Designing an antibody against cytochrome b-c1 complex subunit 6

How does an antibody grip a surface that is both greasy and charged? This site on eukaryotic cytochrome b-c1 complex subunit 6 is mostly helical, with hydrophobic side chains lying among acids and bases. Covering the former tends to strip water from the latter, which then need other polar partners.

The target sequence: MAGEEPVDVMPQIREECKPKCADSFQKYEACVQRVAAKGVGACDGQYFDFLHCIDKCSVPKIFKHLK

The starting antibody variable domains: VH: EVQLEESGGGLVTPGGSLRLSCAASGYTFSDYRMSWVRQTPEKRLEWVAFIDYAGIFKSYPDTVKGRFTISRDDAKNTLYLQMSSLQSEDTAMYYCTRNLLGFFDYWGRGTTLTVSS VL: QAVVTQESALTTSPGETVTLTCRSSTGAVTDDNFANWVQEKPDHLFTGLIGATSERMAGVPVRFSGSLIGGKAALTITGAQTEDEAIYFCALQIGRLWVFGGGTKLTVL

Predicted structure:
């Protein structure tokens, strides 16, 4: 763990962060269902919000693993 | 060493189409998000496309949405930008850049697109 | 549309400390903006330096540091070197977009 590159720990830390971002992920999933039902629209904004949440949670955890 | 090499730029007339490629090496390509960023003749940088590491999610600013499509082929370690309905405002040097947690950490050397009558 | 503003040019000398700033038209810059600093050298050589306000990217010299000062993102070069002469761009995530600043030309004399 010490001396690892950020990418080495990213998958595990993303999994740790997913529960904290459940609300933004649920909004994305709701958008996907809505677009599928109506045949119009896009969900790139909702997904971006989810990625933002994941990244915000992930950065301090990843850099704690690096010396 | 991480290396990113763009190709496919050229001269296109307004309304034309072009596909850019970015060959990646020196890292596990499938682990990273990727972006295209362009530098205009006025030296401004503009983000134009984002793709997640799974290739499922893509995003664009309104200025290019509907005209540009980012894609990736992880088996070939290659990022693409398909551009259509090109206008003079799209004239720029186009860079592929690797994204780590929303960081623009490594950049290619760029490929030039000129849109001119 | 959000505008990200940087000093157009700054001059420093080898060994001096210089600070570049990055301001948003939408309000104070915070950690939520994931401030990035990117260096451009001739010819079109772009290198990421800092992301998430203060985290140095791999291989970036420790003389480069990132922070928030007075509602702006800041890049500080402590003990500037002649090879630090470059154009420095900041990028902020504002809403769902990445917005780049106009770049600061740093001259080291």
């Amino acid at each position: 763990m010490a001396g690892e590159e950020p990418v080495d720990v990213m998958p595990q830390i993303r999994e740790e962060c997913k529960p904290k971002c459940a609300d933004s992920f649920q909004k994305y999933e709701a958008c996907v269902q809505r677009v599928a039902a109506k045949g119009v629209g896009a969900c790139d904004g909702q997904y971006f919000d989810f990625l933002h949440c994941i990244d915000k949670c992930s950065v301090p955890k990843i850099f704690k693993h690096l010396k | 060493e991480v290396q990113l090499e763009e190709s496919g730029g050229g001269l296109v007339t307004p309304g034309g189409s072009l596909r850019l490629s970015c060959a990646a090496s020196g890292y596990t390509f499938s682990d990273y998000r990727m972006s295209w960023v362009r530098q205009t003749p006025e030296k401004r940088l503009e983000w134009v496309a984002f793709i997640d590491y799974a290739g499922i999610f893509k995003s664009y600013p309104d200025t290019v949405k509907g005209r540009f499509t980012i894609s990736r082929d992880d088996a070939k370690n290659t990022l693409y930008l398909q551009m259509s309905s090109l206008q003079s405002e799209d004239t720029a040097m186009y860079y592929c850049t690797r994204n780590l947690l929303g960081f623009f950490d490594y950049w290619g050397r760029g490929t030039t697109l000129t849109v001119s009558s | 549309q959000a505008v990200v503003t940087q000093e157009s040019a700054l001059t420093t000398s080898p060994g001096e400390t210089v600070t570049l700033t990055c301001r948003s038209s939408t309000g104070a810059v915070t950690d939520d903006n994931f401030a990035n600093w990117v260096q451009e050298k001739p010819d079109h050589l772009f290198t990421g330096l800092i992301g998430a306000t203060s985290e140095r990217m791999a291989g970036v010299p420790v003389r480069f540091s990132g922070s928030l000062i007075g509602g702006k993102a800041a890049l500080t070069i402590t003990g500037a070197q002649t090879e630090d002469e470059a154009i420095y761009f900041c990028a902020l995530q504002i809403g769902r977009l990445w917005v780049f600043g106009g770049g600061t030309k740093l001259t080291v004399l």

All structures and binding outcomes here come from computation, not measurement. Residues are numbered sequentially along each chain, without an antibody numbering scheme. Each mutant is built on, and compared with, the best design so far, called the working design.

Problem: What happens when light-chain E55->V in CDR-L2 is paired with light-chain R96->Q in CDR-L3?

Solution: The pair is predicted to weaken binding. Originally, E55 rests against target F63, while R96 forms a salt bridge with target D49, hydrogen-bonds to the G45 backbone and lies on F48. The mutant has no reliable modelled pose, so neither mutation can be singled out.

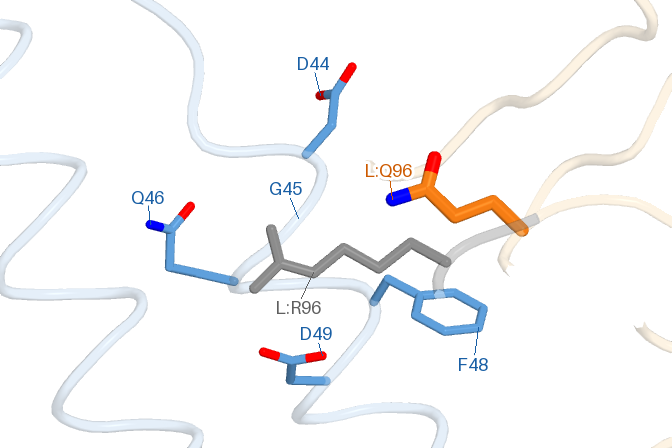
Light-chain R96->Q near target G45, F48 and D49, with the old side chain gray, the new one orange and target residues blue. Only one of the repeated predictions is pictured each time, with dashes for its possible hydrogen bonds; the text goes by what most predictions agree on, which may be fewer bonds.

Problem: How does light-chain F34->E, in CDR-L1, fare?

Solution: It is far inferior by the score. The original ring lies across target H52, D55 and K56. The mutant's placement is uncertain, but glutamate plausibly gives up that broad contact and brings negative charge close to D55.

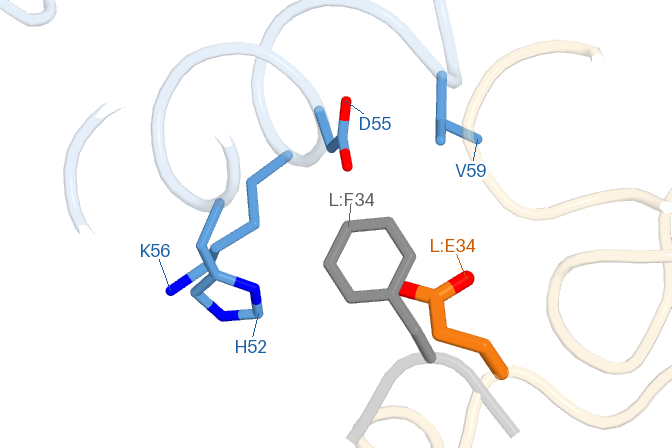
Light-chain F34->E beside target H52, D55 and K56.

Problem: What does heavy-chain F103->Y do in CDR-H3?

Solution: The score hardly moves. Phenylalanine touches target V59 and F63, whereas tyrosine keeps only F63, and heavy-chain F57 picks up target F48. The added hydroxyl brings no evident benefit on this hydrophobic patch, and the working design stays.

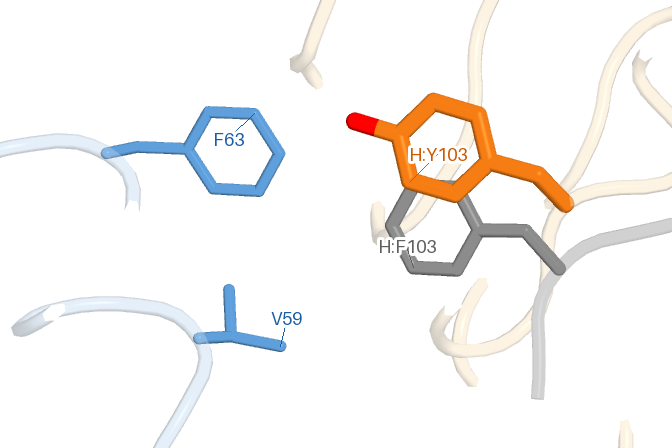
Heavy-chain F103->Y with target V59 and F63.

Problem: What about light-chain F34->Y together with light-chain R96->Q?

Solution: This mutant is predicted to weaken binding greatly. It alters both the ring covering target H52, D55 and K56 and the arginine paired with target D49. No dependable structure emerges to show what replaces those contacts.

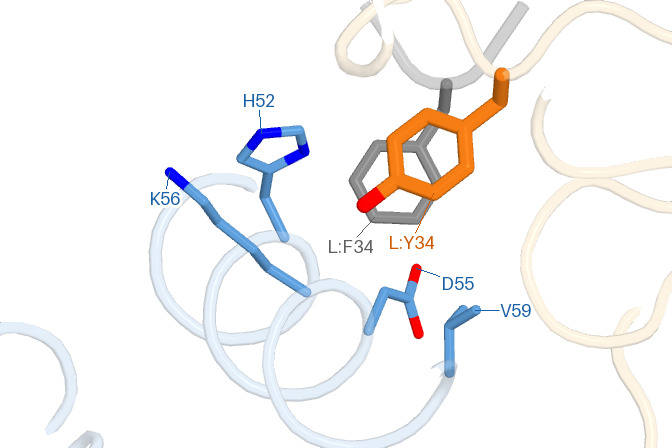
Light-chain F34->Y near target H52, D55 and K56.

Problem: What is the effect of light-chain R96->G alone?

Solution: Predicted binding is essentially unchanged, and the mutation is not kept. Glycine loses the salt bridge and hydrogen bond, and only grazes target F48. Heavy-chain F57 gains F48 as heavy-chain F50 loses target L51. The arginine therefore seems dispensable despite its contacts, perhaps because exposed salt bridges compete with water.

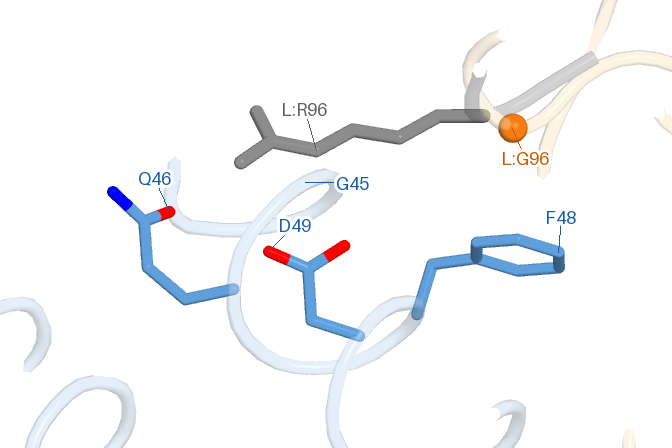
Light-chain R96->G with target G45, F48 and D49.

Problem: And light-chain F34->Y on its own?

Solution: By the score it is inferior, again without a trustworthy pose. Even one added hydroxyl seems to suit the surface of target H52, D55 and K56 poorly. The decline is smaller than with light-chain R96->Q alongside, suggesting that glutamine adds a cost in that pairing, although glycine alone is tolerated.

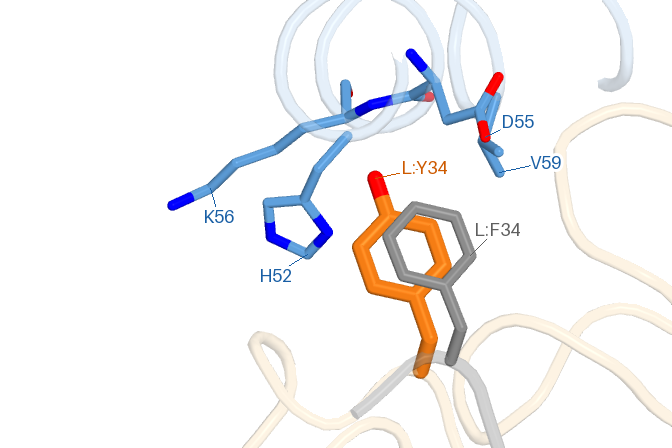
Light-chain F34->Y against target H52, D55 and K56.

Problem: Does heavy-chain Y32->M, in CDR-H1, make a difference?

Solution: The two designs are about level by the score. Methionine leans on target V7 just as tyrosine does, so that contact apparently needs no ring. Added contacts elsewhere, with target P11, S58 and V59, bring no clear advantage, and tyrosine stays.

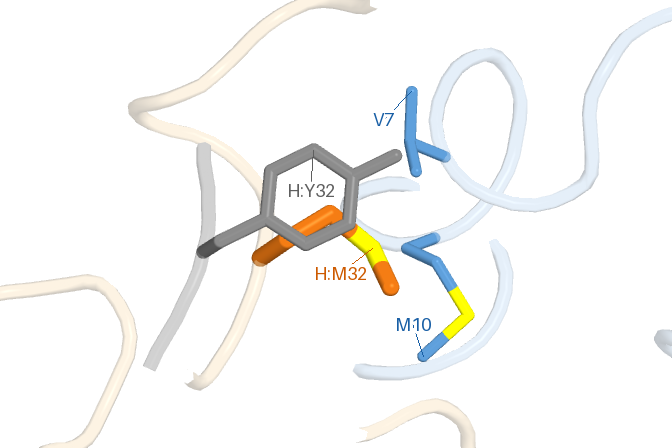
Heavy-chain Y32->M near target V7 and M10.

Problem: What follows from heavy-chain G102->Q in CDR-H3?

Solution: The mutation is predicted to strengthen binding greatly. Glycine scarcely reaches target D55, but glutamine lies against it and forms a hydrogen bond. Heavy-chain F57 also gains target F48. The amide probably fills a gap while giving the carboxylate a partner in place of water. This mutant becomes the working design.

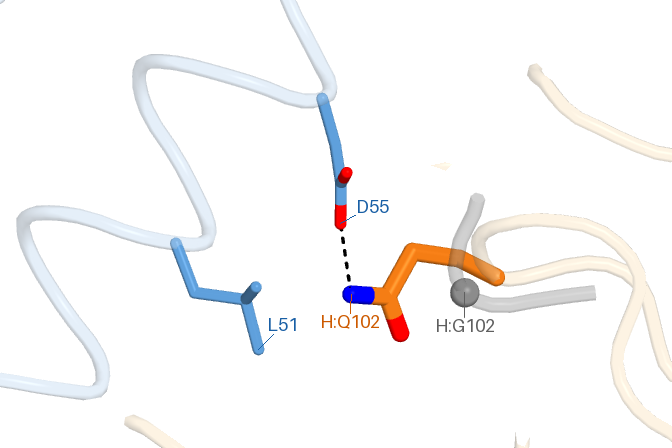
Heavy-chain G102->Q beside target L51 and D55.

Problem: How does the design respond to heavy-chain D52->F in CDR-H2?

Solution: Binding is predicted to weaken, so aspartate stays. Both side chains touch target L51, and the contacts do not explain the loss. The ring may crowd the loop, or the starting design's hydrogen bond from D52 to target Y47 may reflect a polar preference here.

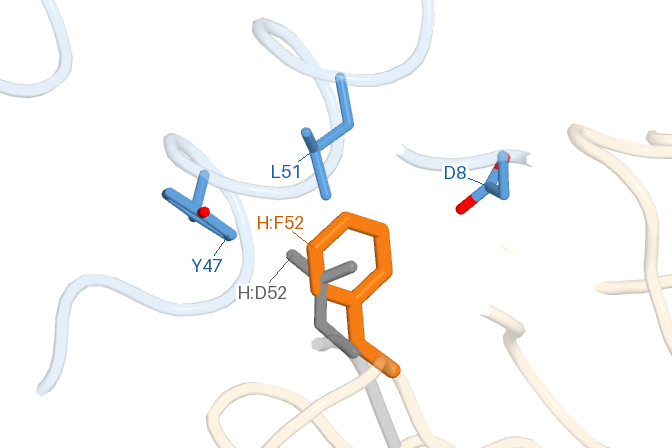
Heavy-chain D52->F with target Y47 and L51.

Problem: What comes of heavy-chain Y32->N in CDR-H1 plus heavy-chain F50->W in CDR-H2?

Solution: The combination is inferior by the score. Asparagine nearly loses tyrosine's contact with target V7, while tryptophan extends from target L51 to F48. Heavy-chain F57 leaves both of those residues and meets target Y28, and heavy-chain L100 gains target V7 and M10. The larger ring may displace its neighbour, but either mutation could be responsible.

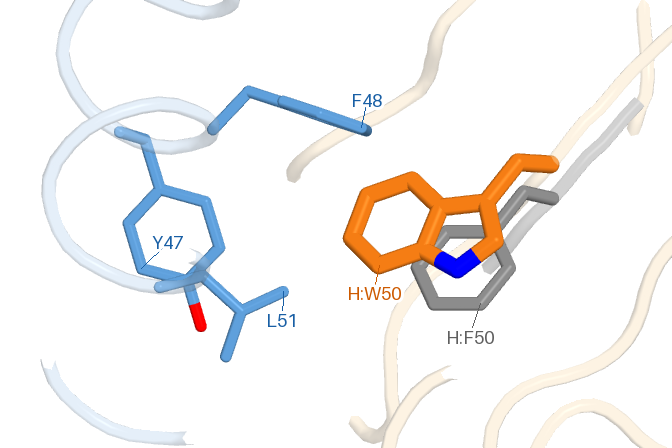
Heavy-chain F50->W near target Y47, F48 and L51.

Problem: How do heavy-chain F57->Y in CDR-H2 and heavy-chain F103->G perform together?

Solution: A large weakening of binding is predicted, and the complex cannot be modelled with confidence. In the working design, F57 spans target D44, Y47, F48 and L51, and F103 touches target F63. Adding a hydroxyl to one ring and deleting the other may disturb two hydrophobic patches, though their shares are unknown.

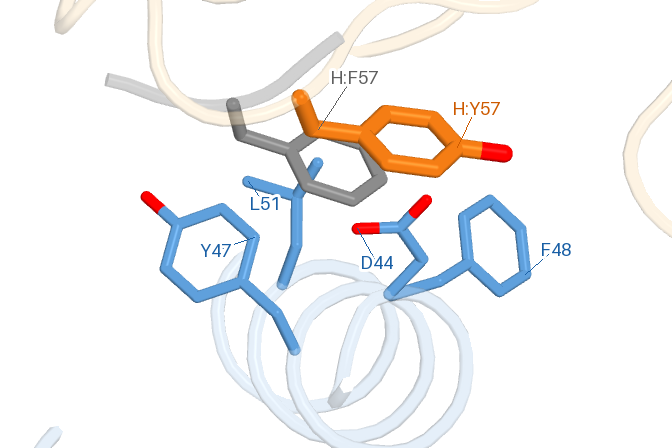
Heavy-chain F57->Y with target D44, Y47, F48 and L51.

Problem: What happens with heavy-chain R33->H in CDR-H1 and heavy-chain L101->F in CDR-H3?

Solution: The mutant is superior by the score and becomes the working design. Arginine forms a salt bridge with target D55 but sits near the like charge of target R14. Histidine hydrogen-bonds to D55 and touches target L51, without that close pairing of charges.

Leucine reaches target M10, V59 and I62; phenylalanine drops V59 but adds R14, D55 and S58. Heavy-chain D31 gains target M10, P11 and a backbone hydrogen bond to R14, while a few contacts elsewhere lapse. Reduced repulsion and broader packing are both plausible causes, and no mutant separates them.

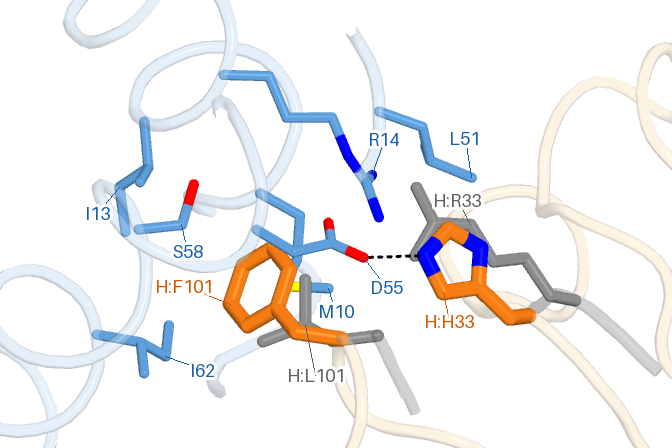
Heavy-chain L101->F and R33->H among target M10, R14, L51, D55, S58 and I62.

Problem: What does heavy-chain T28->F, in CDR-H1, change?

Solution: It leaves predicted binding about where it was and is not adopted. Threonine touches target V7, while phenylalanine lies on target D8, an unpromising partner for a greasy ring. Heavy-chain Y53 gains target L51, but heavy-chain D31 comes near the like charge of D8.

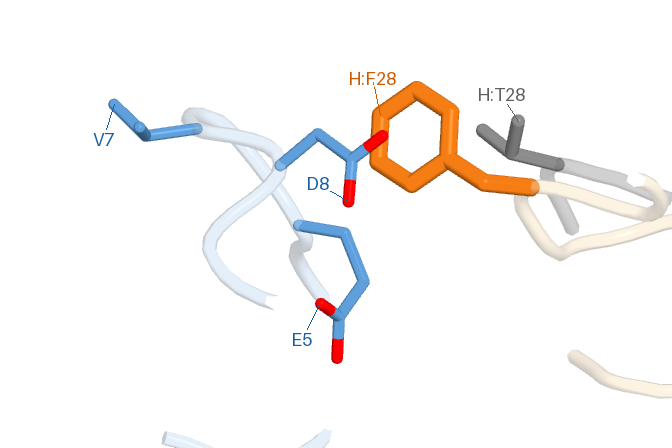
Heavy-chain T28->F near target V7 and D8.

Problem: Where do heavy-chain D31->E in CDR-H1 and light-chain F34->P lead?

Solution: Together they are predicted to weaken binding. Glutamate keeps the backbone hydrogen bond to target R14, adds a salt bridge to it and trades target M10 for V7. Proline makes no lasting contact where the ring covered target H52, D55 and K56. Heavy-chain F103 also loses target V59 and F63, though its neighbours pick them up. Earlier mutants make the missing ring the likelier cause, but glutamate is never tested alone.

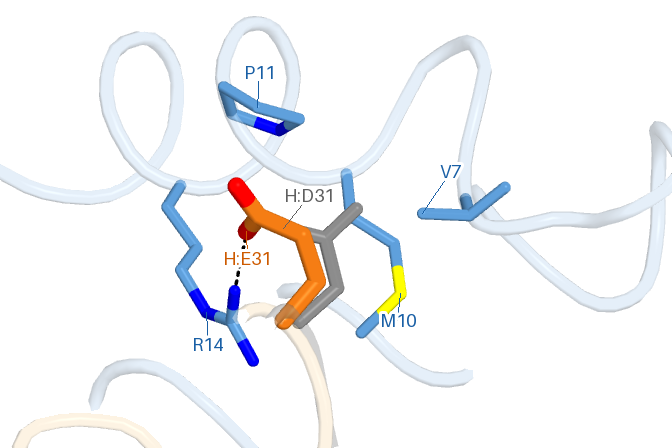
Heavy-chain D31->E with target V7, M10, P11 and R14.

Problem: How does heavy-chain F103->I compare?

Solution: It is superior by the score and is kept. Isoleucine retains target V59 and F63, while heavy-chain L100 gains F63 and heavy-chain F101 gains V59. The smaller branched side chain may let the loop settle closer, apparently outweighing light-chain Q93's lost contact with target F48 and heavy-chain D31's approach to target D8.

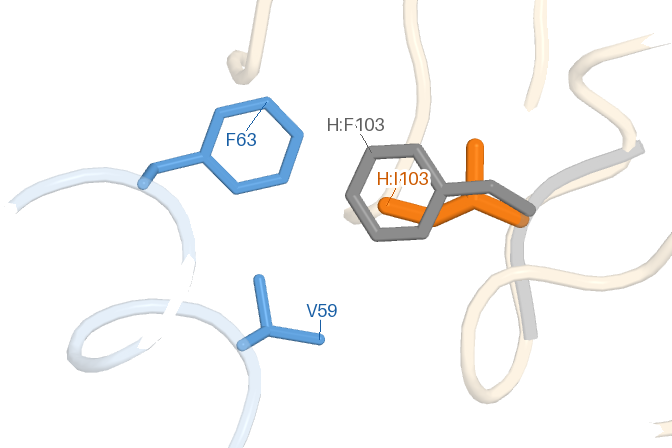
Heavy-chain F103->I against target V59 and F63.

The best design carries heavy-chain R33->H, L101->F, G102->Q and F103->I, with the light chain unchanged. It is far superior to the start by the score, and its interface is confidently predicted.

The final sequences: VH: EVQLEESGGGLVTPGGSLRLSCAASGYTFSDYHMSWVRQTPEKRLEWVAFIDYAGIFKSYPDTVKGRFTISRDDAKNTLYLQMSSLQSEDTAMYYCTRNLFQIFDYWGRGTTLTVSS VL: QAVVTQESALTTSPGETVTLTCRSSTGAVTDDNFANWVQEKPDHLFTGLIGATSERMAGVPVRFSGSLIGGKAALTITGAQTEDEAIYFCALQIGRLWVFGGGTKLTVL

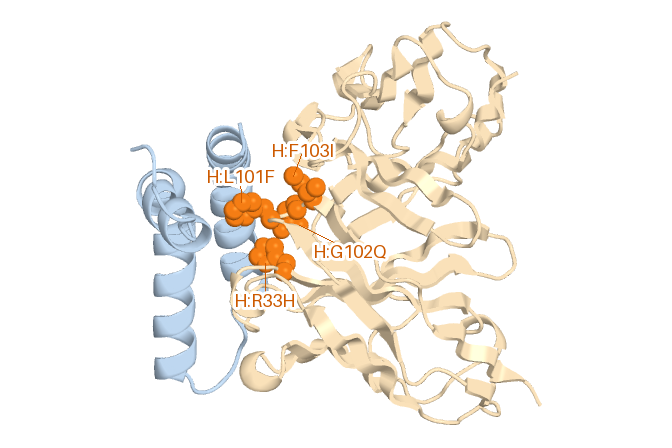
The whole final complex, with the target pale blue, the antibody pale orange and side chains that differ from the start shown as orange spheres.

So what does this target want? The predictions favor hydrogen-bonding partners for target D55, most clearly glutamine at heavy-chain 102. They also favor histidine at heavy-chain 33 and phenylalanine at heavy-chain 101 as a pair, with the ring reaching from target M10 to I62. Target V59 and F63 suit a compact hydrophobe such as isoleucine at heavy-chain 103.

Phenylalanine remains the choice at light-chain 34, over target H52, D55 and K56, and at heavy-chain 57, over target Y47 and F48, though the latter is never varied alone. The predictions discourage glutamate or tyrosine at light-chain 34 and phenylalanine at heavy-chain 52. They show little reward for a ring at heavy-chain 28 or for the salt bridge from light-chain R96.